# Fitting a minibinder to a Fels-1 prophage-like protein

A protein surface that mixes aromatic rings with charged side chains and exposed backbone poses a chemical problem: a binder must cover the nonpolar parts while replacing the hydrogen bonds that polar groups would otherwise make with water. The target here, a Fels-1 Prophage Protein-like family protein from Acinetobacter, presented such a surface to an 82-residue helical minibinder.

Target sequence: MLSSAVIAKTSSSVYSPAKGVICDKYICADKKGVSKKLTAKYLGTYKANKAFSQGDFDKSAFTLSNGVFCDTKTKLCHVDRYFENGHRSKIDRTTTDRLFKNK

Starting binder sequence: SLKEYERLLRKALKKAIKKAKDPDIREQLERAFRFLEERGYRRFFEIVEKRGVSRRKAFLKMKKFLDSGNYEAFIVYFPNIQ

Backbone model:
């Protein structure tokens, strides 16, 4: 059973079930982006089928349910999907390292 | 029209929040509802179009997910078209 600490900013749990893989409660991703296959593997085929039914969203630049935004082209994750004064928000080093620096 | 998308999406979200049985799903739907009310529906759809997703397509998919009870699809789709 995977538990997460509730963060004061109401983020959902995000965890790494394997090296190079990041999941929240609804999707999993690796360095190549959001993956239905990984989502099925770690969250189950039922959840994967529900989440990916007819969803044509960008799987290479994506937002986790805790608000962290990841971009496979820059290989960086940021704490917030929104821009601040024309710039990306602060790098989320933990998520960046887990997703892009390990194989 | 945009006012009609706003009315219908607001109604569908309110209904979905009432029907959702899983508290985590309900919380995510409530977050989406608050985001839309605070940012405004016009500005939301402007951002969606800037990402290259048609306003009509985004509305129809979101409404379809909410109406059909596929809240997981909505929860994944909503933040990832912005």
């Amino acid at each position: 059973m995977l538990s997460s600490a509730v963060i004061a900013k109401t983020s959902s749990s995000v965890y790494s079930p394997a090296k190079g893989v990041i999941c929240d409660k609804y999707i999993c991703a690796d360095k190549k982006g959001v993956s239905k296959k990984l989502t099925a593997k770690y969250l189950g085929t039922y959840k994967a089928n529900k989440a990916f039914s007819q969803g044509d969203f960008d799987k290479s630049a994506f937002t986790l349910s805790n608000g962290v935004f990841c971009d496979t082209k820059t290989k960086l994750c940021h704490v917030d999907r929104y821009f601040e004064n024309g710039h990306r928000s602060k790098i989320d080093r933990t998520t960046t390292d887990r997703l892009f620096k390990n194989k | 029209s945009l006012k009609e998308y706003e009315r219908l999406l607001r109604k569908a979200l309110k209904k979905a929040i009432k029907k959702a049985k899983d508290p985590d799903i309900r919380e995510q739907l409530e977050r989406a509802f608050r985001f839309l009310e605070e940012r405004g529906y016009r500005r939301f759809f402007e951002i969606v179009e800037k990402r290259g997703v048609s306003r009509r397509k985004a509305f129809l998919k979101m409404k379809k997910f909410l109406d059909s009870g596929n809240y997981e699809a909505f929860i994944v789709y909503f933040p990832n078209i912005q």

All structures and effects on binding came from computation, not experiment. Each variant was compared with the parent sequence, meaning the best design up to that point. Substitutions always refer to the binder.

## 1. R31→K + P79→L

Binder R31 grazed target S65, while P79, in helix 5, made a backbone hydrogen bond to target R81. The pair was predicted to improve binding and was kept. The binder shifted, and K31 had no steady contact. L79 retained the bond, added another to target T63 and packed against T63 and S65. Leucine may have helped by supplying nonpolar surface and the backbone NH that proline lacks.

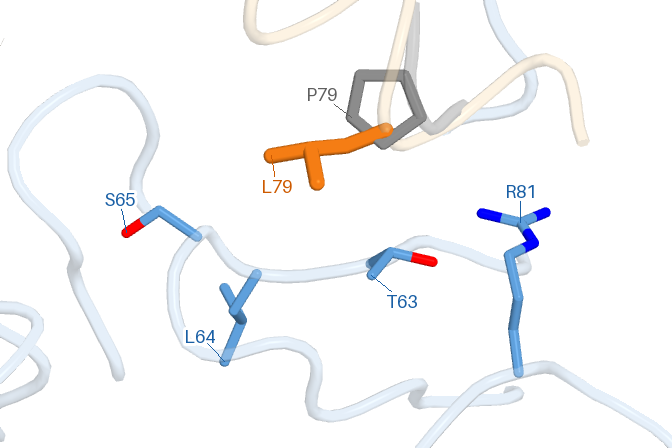
P79→L, with the old side chain in gray, the new in orange, and target T63, L64, S65 and R81 in blue. These views use one predicted model apiece and draw its polar contacts as dashes; the text counts only contacts that most of the models share.

## 2. N70→S + Q82→D

Both binder residues lay in loops, N70 hydrogen-bonding to target K50 and S53, and Q82 to target R81 and Y82. This variant was predicted to impair binding. S70 lost steady contact, and D82 traded its hydrogen bonds for a salt bridge to R81, apparently too little compensation.

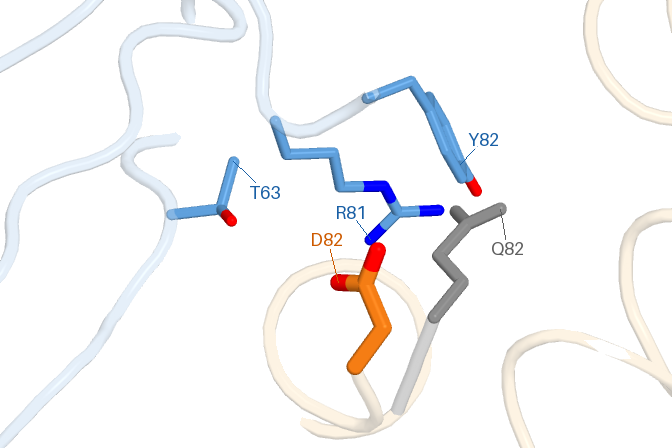
Q82→D beside target T63, R81 and Y82.

## 3. N80→F + Q82→W

Binder N80, in helix 5, touched target F57 and bonded to the T63 backbone; Q82 bonded to target R81 and Y82. Impaired binding was predicted. F80 reached target I27, V34, F57 and F62, but the bonds to T63 and Y82 disappeared, suggesting that extra packing could not replace them.

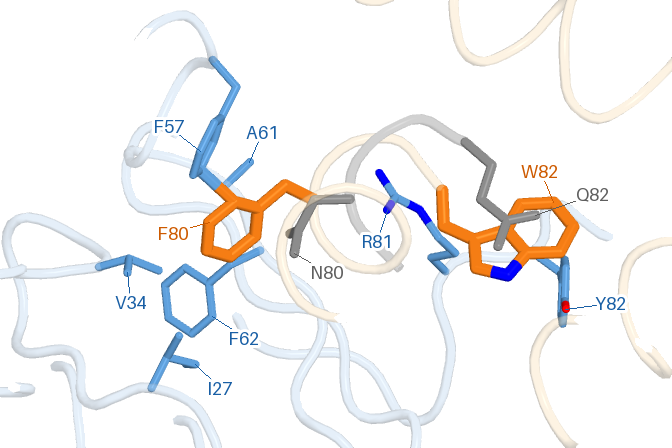
N80→F + Q82→W among target I27, V34, F57, F62, R81 and Y82.

## 4. F35→Y + E72→I

Binder F35, in helix 2, rested on target Y82. E72, in helix 5, contacted target Y26 and A51 and formed a salt bridge with K50. Predicted binding hardly changed, and the parent sequence stayed. Both replacements preserved the packing, hinting that the salt bridge was dispensable.

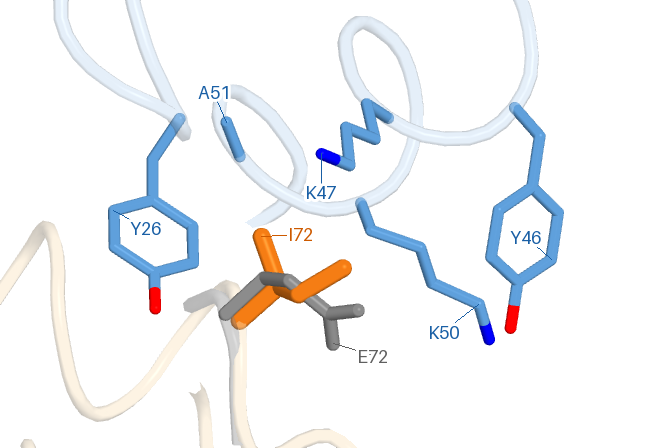
E72→I near target Y26, K50 and A51.

## 5. A73→G

Binder A73, in helix 5, only brushed target K50, A51 and S53. Removing its methyl group was predicted to improve binding, and G73 was carried forward. Glycine made similarly faint contacts, which did not explain the gain.

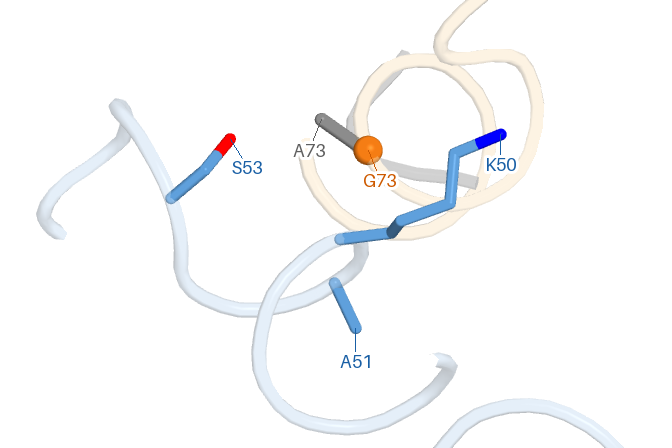
A73→G opposite target K50, A51 and S53.

## 6. K31→Q + Y77→R

Binder K31 hydrogen-bonded to target S12, and Y77, in helix 5, skimmed target D56. Together the substitutions were predicted to impair binding. R77 bonded to the target backbone at A51, S53 and G55, but the S12 bond and binder Q82's hydrogen bonds vanished, perhaps outweighing that gain.

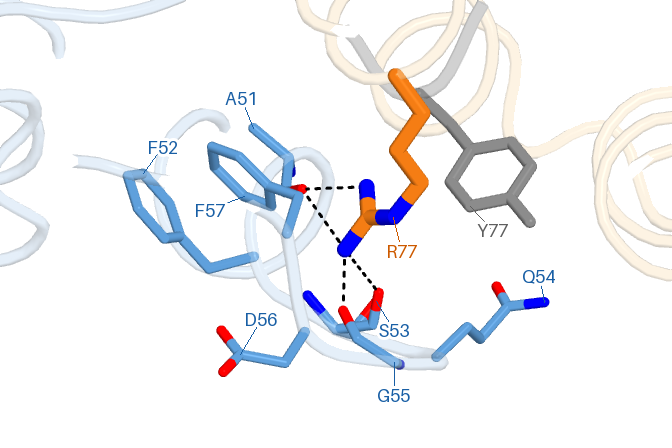
Y77→R with target A51, S53, G55 and F57.

## 7. F65→I + N80→Q

Binder F65, in helix 4, lay against target Q54; N80 met target F57, F62 and the T63 backbone. Predicted binding improved, making this the parent sequence. I65 still touched Q54. Q80 kept the earlier contacts, adding packing against target T63 and a backbone bond to R81. The longer amide plausibly fitted better, although it was not tested alone.

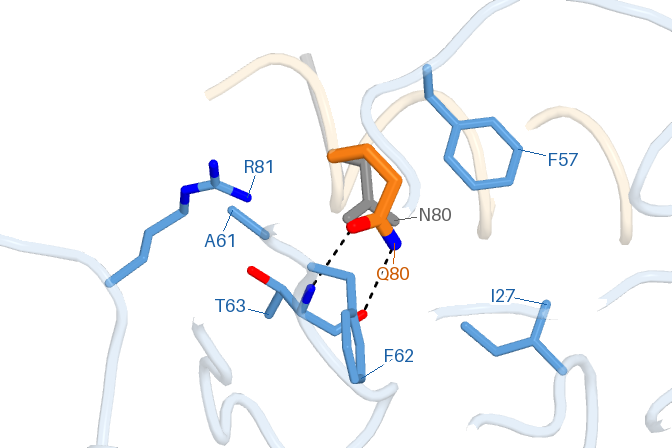
N80→Q among target F57, F62, T63 and R81.

## 8. N70→D

Binder N70 bonded to the backbone of target K50 and leaned against K50 and Q54. This single substitution was predicted to impair binding severely. D70 formed a salt bridge with K50 and bonded to Q54, but the backbone bond and binder E72's salt bridge were lost. Aspartate cannot donate a hydrogen bond to a carbonyl as asparagine can, a likely cause.

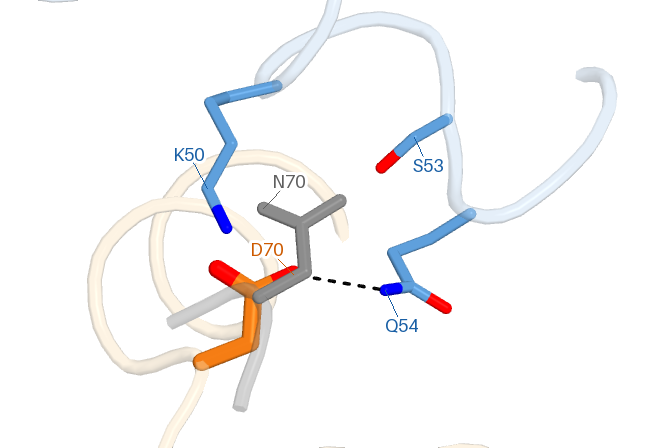
N70→D beside target K50, S53 and Q54.

## 9. R51→S + G73→Q

Binder R51, in helix 3, sat near the like-charged target R81, while G73 grazed target K50 and A51. A large impairment of binding was predicted. S51 had no steady partner. Q73 engaged target S53 and Q54, while binder I65 and N70 lost their packing against Q54, so crowding may have outweighed any relief of repulsion.

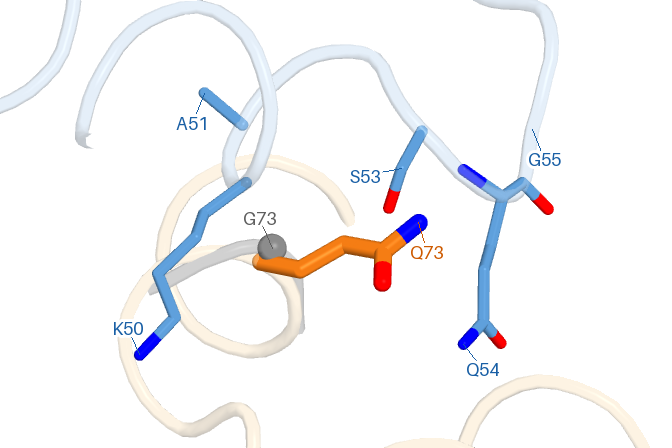
G73→Q near target K50, A51, S53 and Q54.

## 10. L79→V + Q80→I

Binder L79 contacted target T63, S65 and R81, and Q80 engaged target F57, F62, T63 and R81. The variant was predicted to impair binding greatly, and it could not be placed reliably on the target. Adjacent β-branched residues may have strained the helix, and isoleucine lacked the hydrogen-bonding amide.

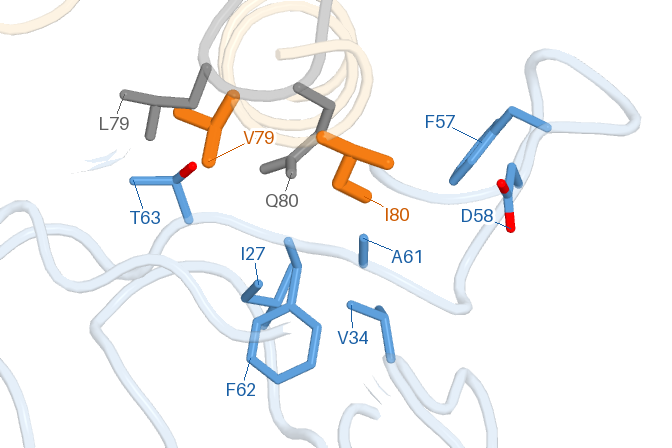
L79→V + Q80→I with target F57, F62 and T63.

## 11. F35→I

Binder F35 packed against target Y82. Isoleucine left predicted binding essentially unchanged and was not adopted. I35 lost the contact while binder R39 gained a hydrogen bond to Y82, suggesting that the ring was replaceable.

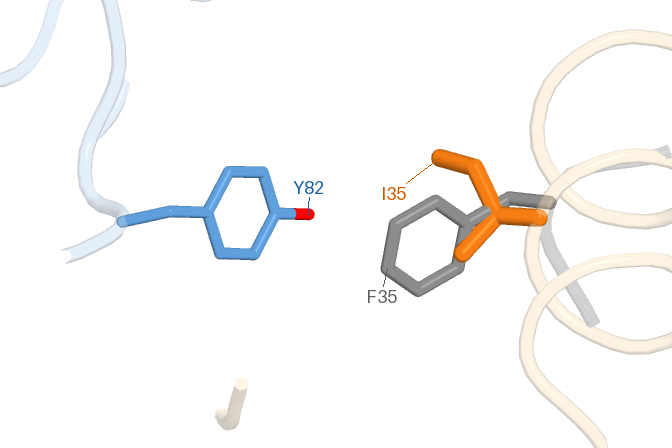
F35→I and target Y82.

## 12. N70→E + Y77→K

Binder N70 held the target K50 backbone, while Y77 brushed target G55 and D56. Binding was predicted to be strongly impaired. In a shifted pose, K77 bonded to the target D56 backbone and E70 formed a salt bridge with K50. As with aspartate, charge pairing seemed a poor exchange for the backbone bond.

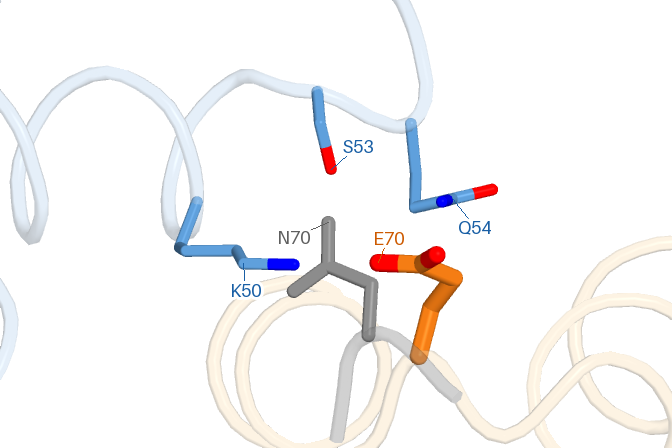
N70→E beside target K50, S53 and Q54.

## 13. N70→Q + Q80→S

Binder N70 and Q80 bonded to the target backbone at K50 and T63, respectively. Replacing both was predicted to impair binding sharply. Q70 bonded to target Q54 instead, and S80 retained only packing against target F57. Side-chain length probably mattered as well as polarity.

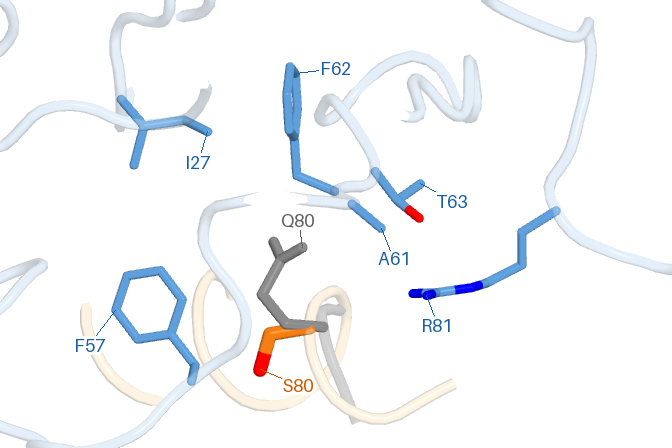
Q80→S among target F57, F62, T63 and R81.

## 14. F35→W + Y77→H

Binder F35 rested on target Y82, and Y77 lightly touched target G55 and D56. The prediction was for impaired binding. W35 added a hydrogen bond to Y82, and H77 packed against target Q54, G55 and F57; these gains left the result unexplained.

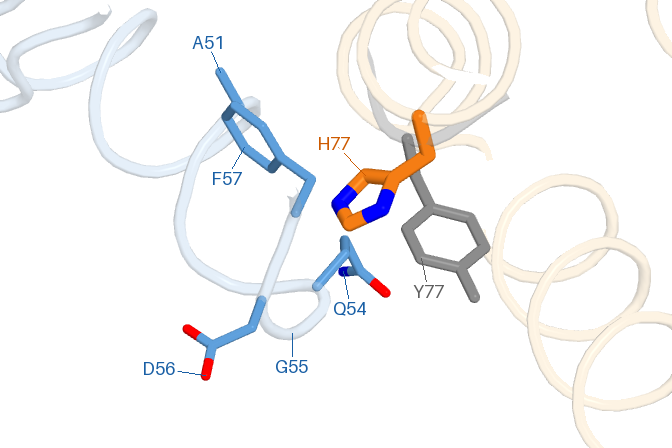
Y77→H near target Q54, G55, D56 and F57.

## 15. I25→F + Q80→E

Binder I25, in helix 2, skimmed target Y26, while Q80 bonded to the target T63 backbone beside F57 and F62. This pair was predicted to impair binding severely, and no trustworthy pose emerged. Glutamate may have been costly because it removed a donor and put charge beside aromatic rings, though F25 could also have contributed.

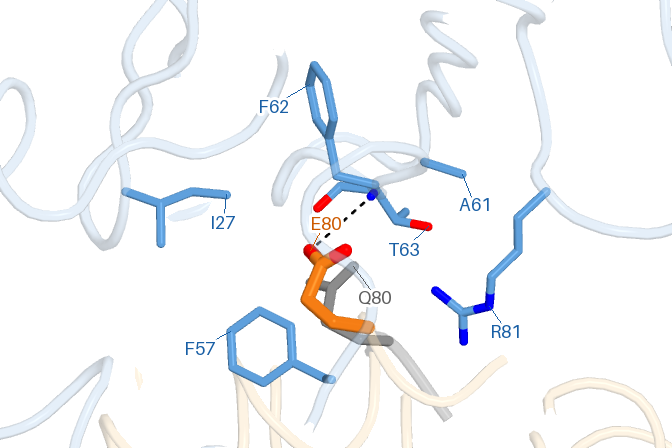
Q80→E with target F57, F62 and T63.

## 16. I65→L + E72→W

Binder I65 touched target Q54; E72 touched target Y26 and paired with K50. Predicted binding was greatly impaired. W72 spread across target K25, Y26, K47 and K50, while binder L65 and N70 no longer packed against Q54. The bulky indole or the altered branching may have disturbed the fit.

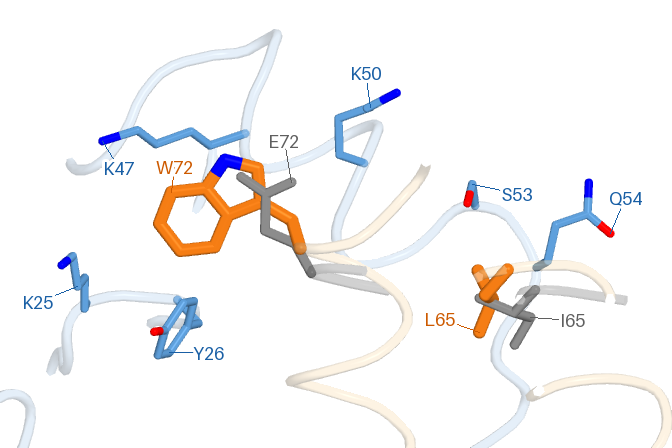
I65→L + E72→W among target K25, Y26, K47, K50 and Q54.

## 17. F35→R + I75→V

Binder F35 lay against target Y82, and I75, in helix 5, against target Y26. The substitutions were predicted to impair binding. Both contacts survived and R35 added a bond to Y82, although binder E72 lost its salt bridge. No clear cause emerged from these contacts.

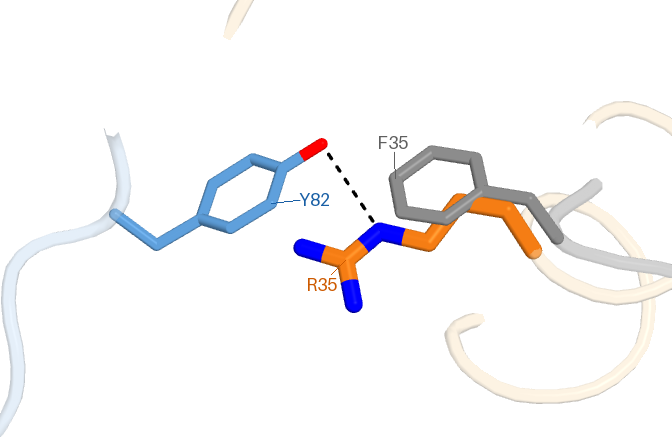
F35→R beside target Y82.

## 18. I25→D + E72→I

Binder I25 grazed target Y26, while E72 packed against that ring and paired with target K50. The variant was predicted to improve binding and became the parent sequence. D25 bonded to Y26 through both backbone and side chain, and I72 covered target Y26, K50 and A51. Binder D24 also bonded to Y26, and K61 paired with target D56. Because I72 had appeared in the neutral variant 4, D25 or the combination probably supplied the gain.

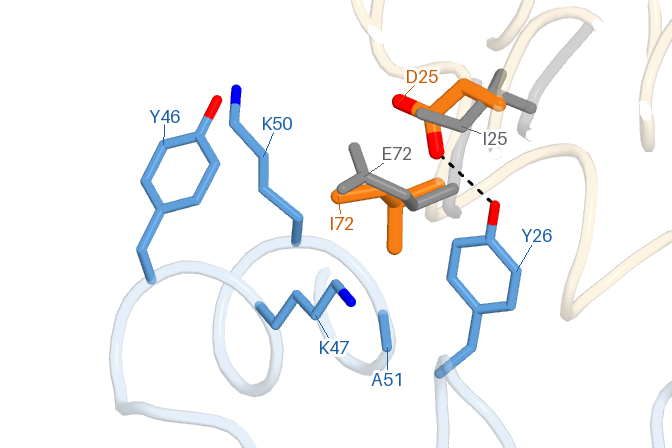
I25→D + E72→I near target Y26, K50 and A51.

## 19. Q28→M + R39→I

In binder helix 2, Q28 rested on target Y26 and R39 brushed target Y82. No appreciable change in binding was predicted, so the parent sequence stood. M28 kept the packing, I39 had no steady contact, and binder K31 lost its bond to target S12. Both positions appeared tolerant.

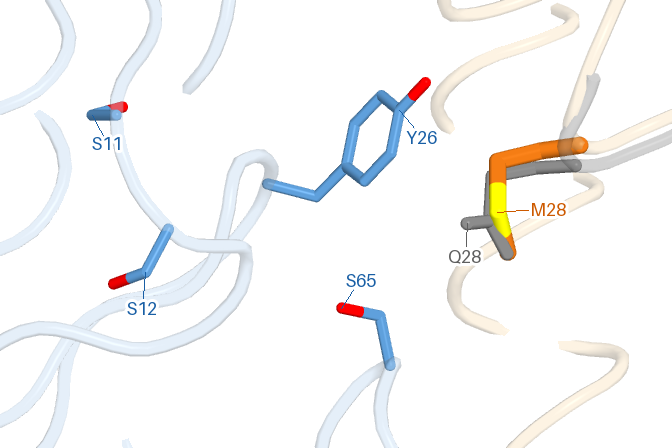
Q28→M with target S11, S12, Y26 and S65.

## What the target favored

The best design was variant 18, which carried I25→D + R31→K + F65→I + E72→I + A73→G + P79→L + N80→Q. Its interface was modelled with confidence, and it was predicted to bind far better than the starting design.

Final binder sequence: SLKEYERLLRKALKKAIKKAKDPDDREQLEKAFRFLEERGYRRFFEIVEKRGVSRRKAFLKMKKILDSGNYIGFIVYFLQIQ

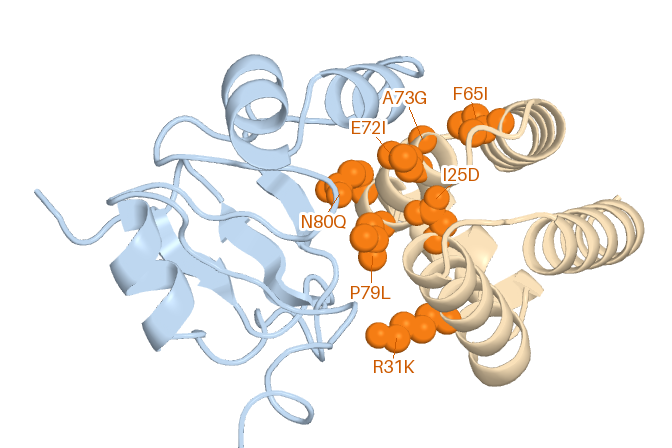
The final complex, with the target pale blue, the binder pale orange, and side chains that differ from the start as orange spheres.

The predictions favored an interface built on binder helix 5, with an amide near each end bonding to the target backbone: N70 to target K50, and Q80 to target T63. Between them, aliphatic I72, I75 and V76 covered the patch formed by target Y26, I27, A51 and F57, while L79 met target S65. Glycine was preferred at binder position 73. Support came from binder D24 and D25 at target Y26, I65 at target Q54, and K61 at target D56.

The predictions disfavored acidic residues at binder position 70. Although tested only in pairs, loss of the amide at 80, bulky replacements at 72 or 73, and substitutions at 77 or 82 also accompanied poorer predicted binding. Overall, preserving the two amide bonds to the target backbone was favored over adding salt bridges or larger rings.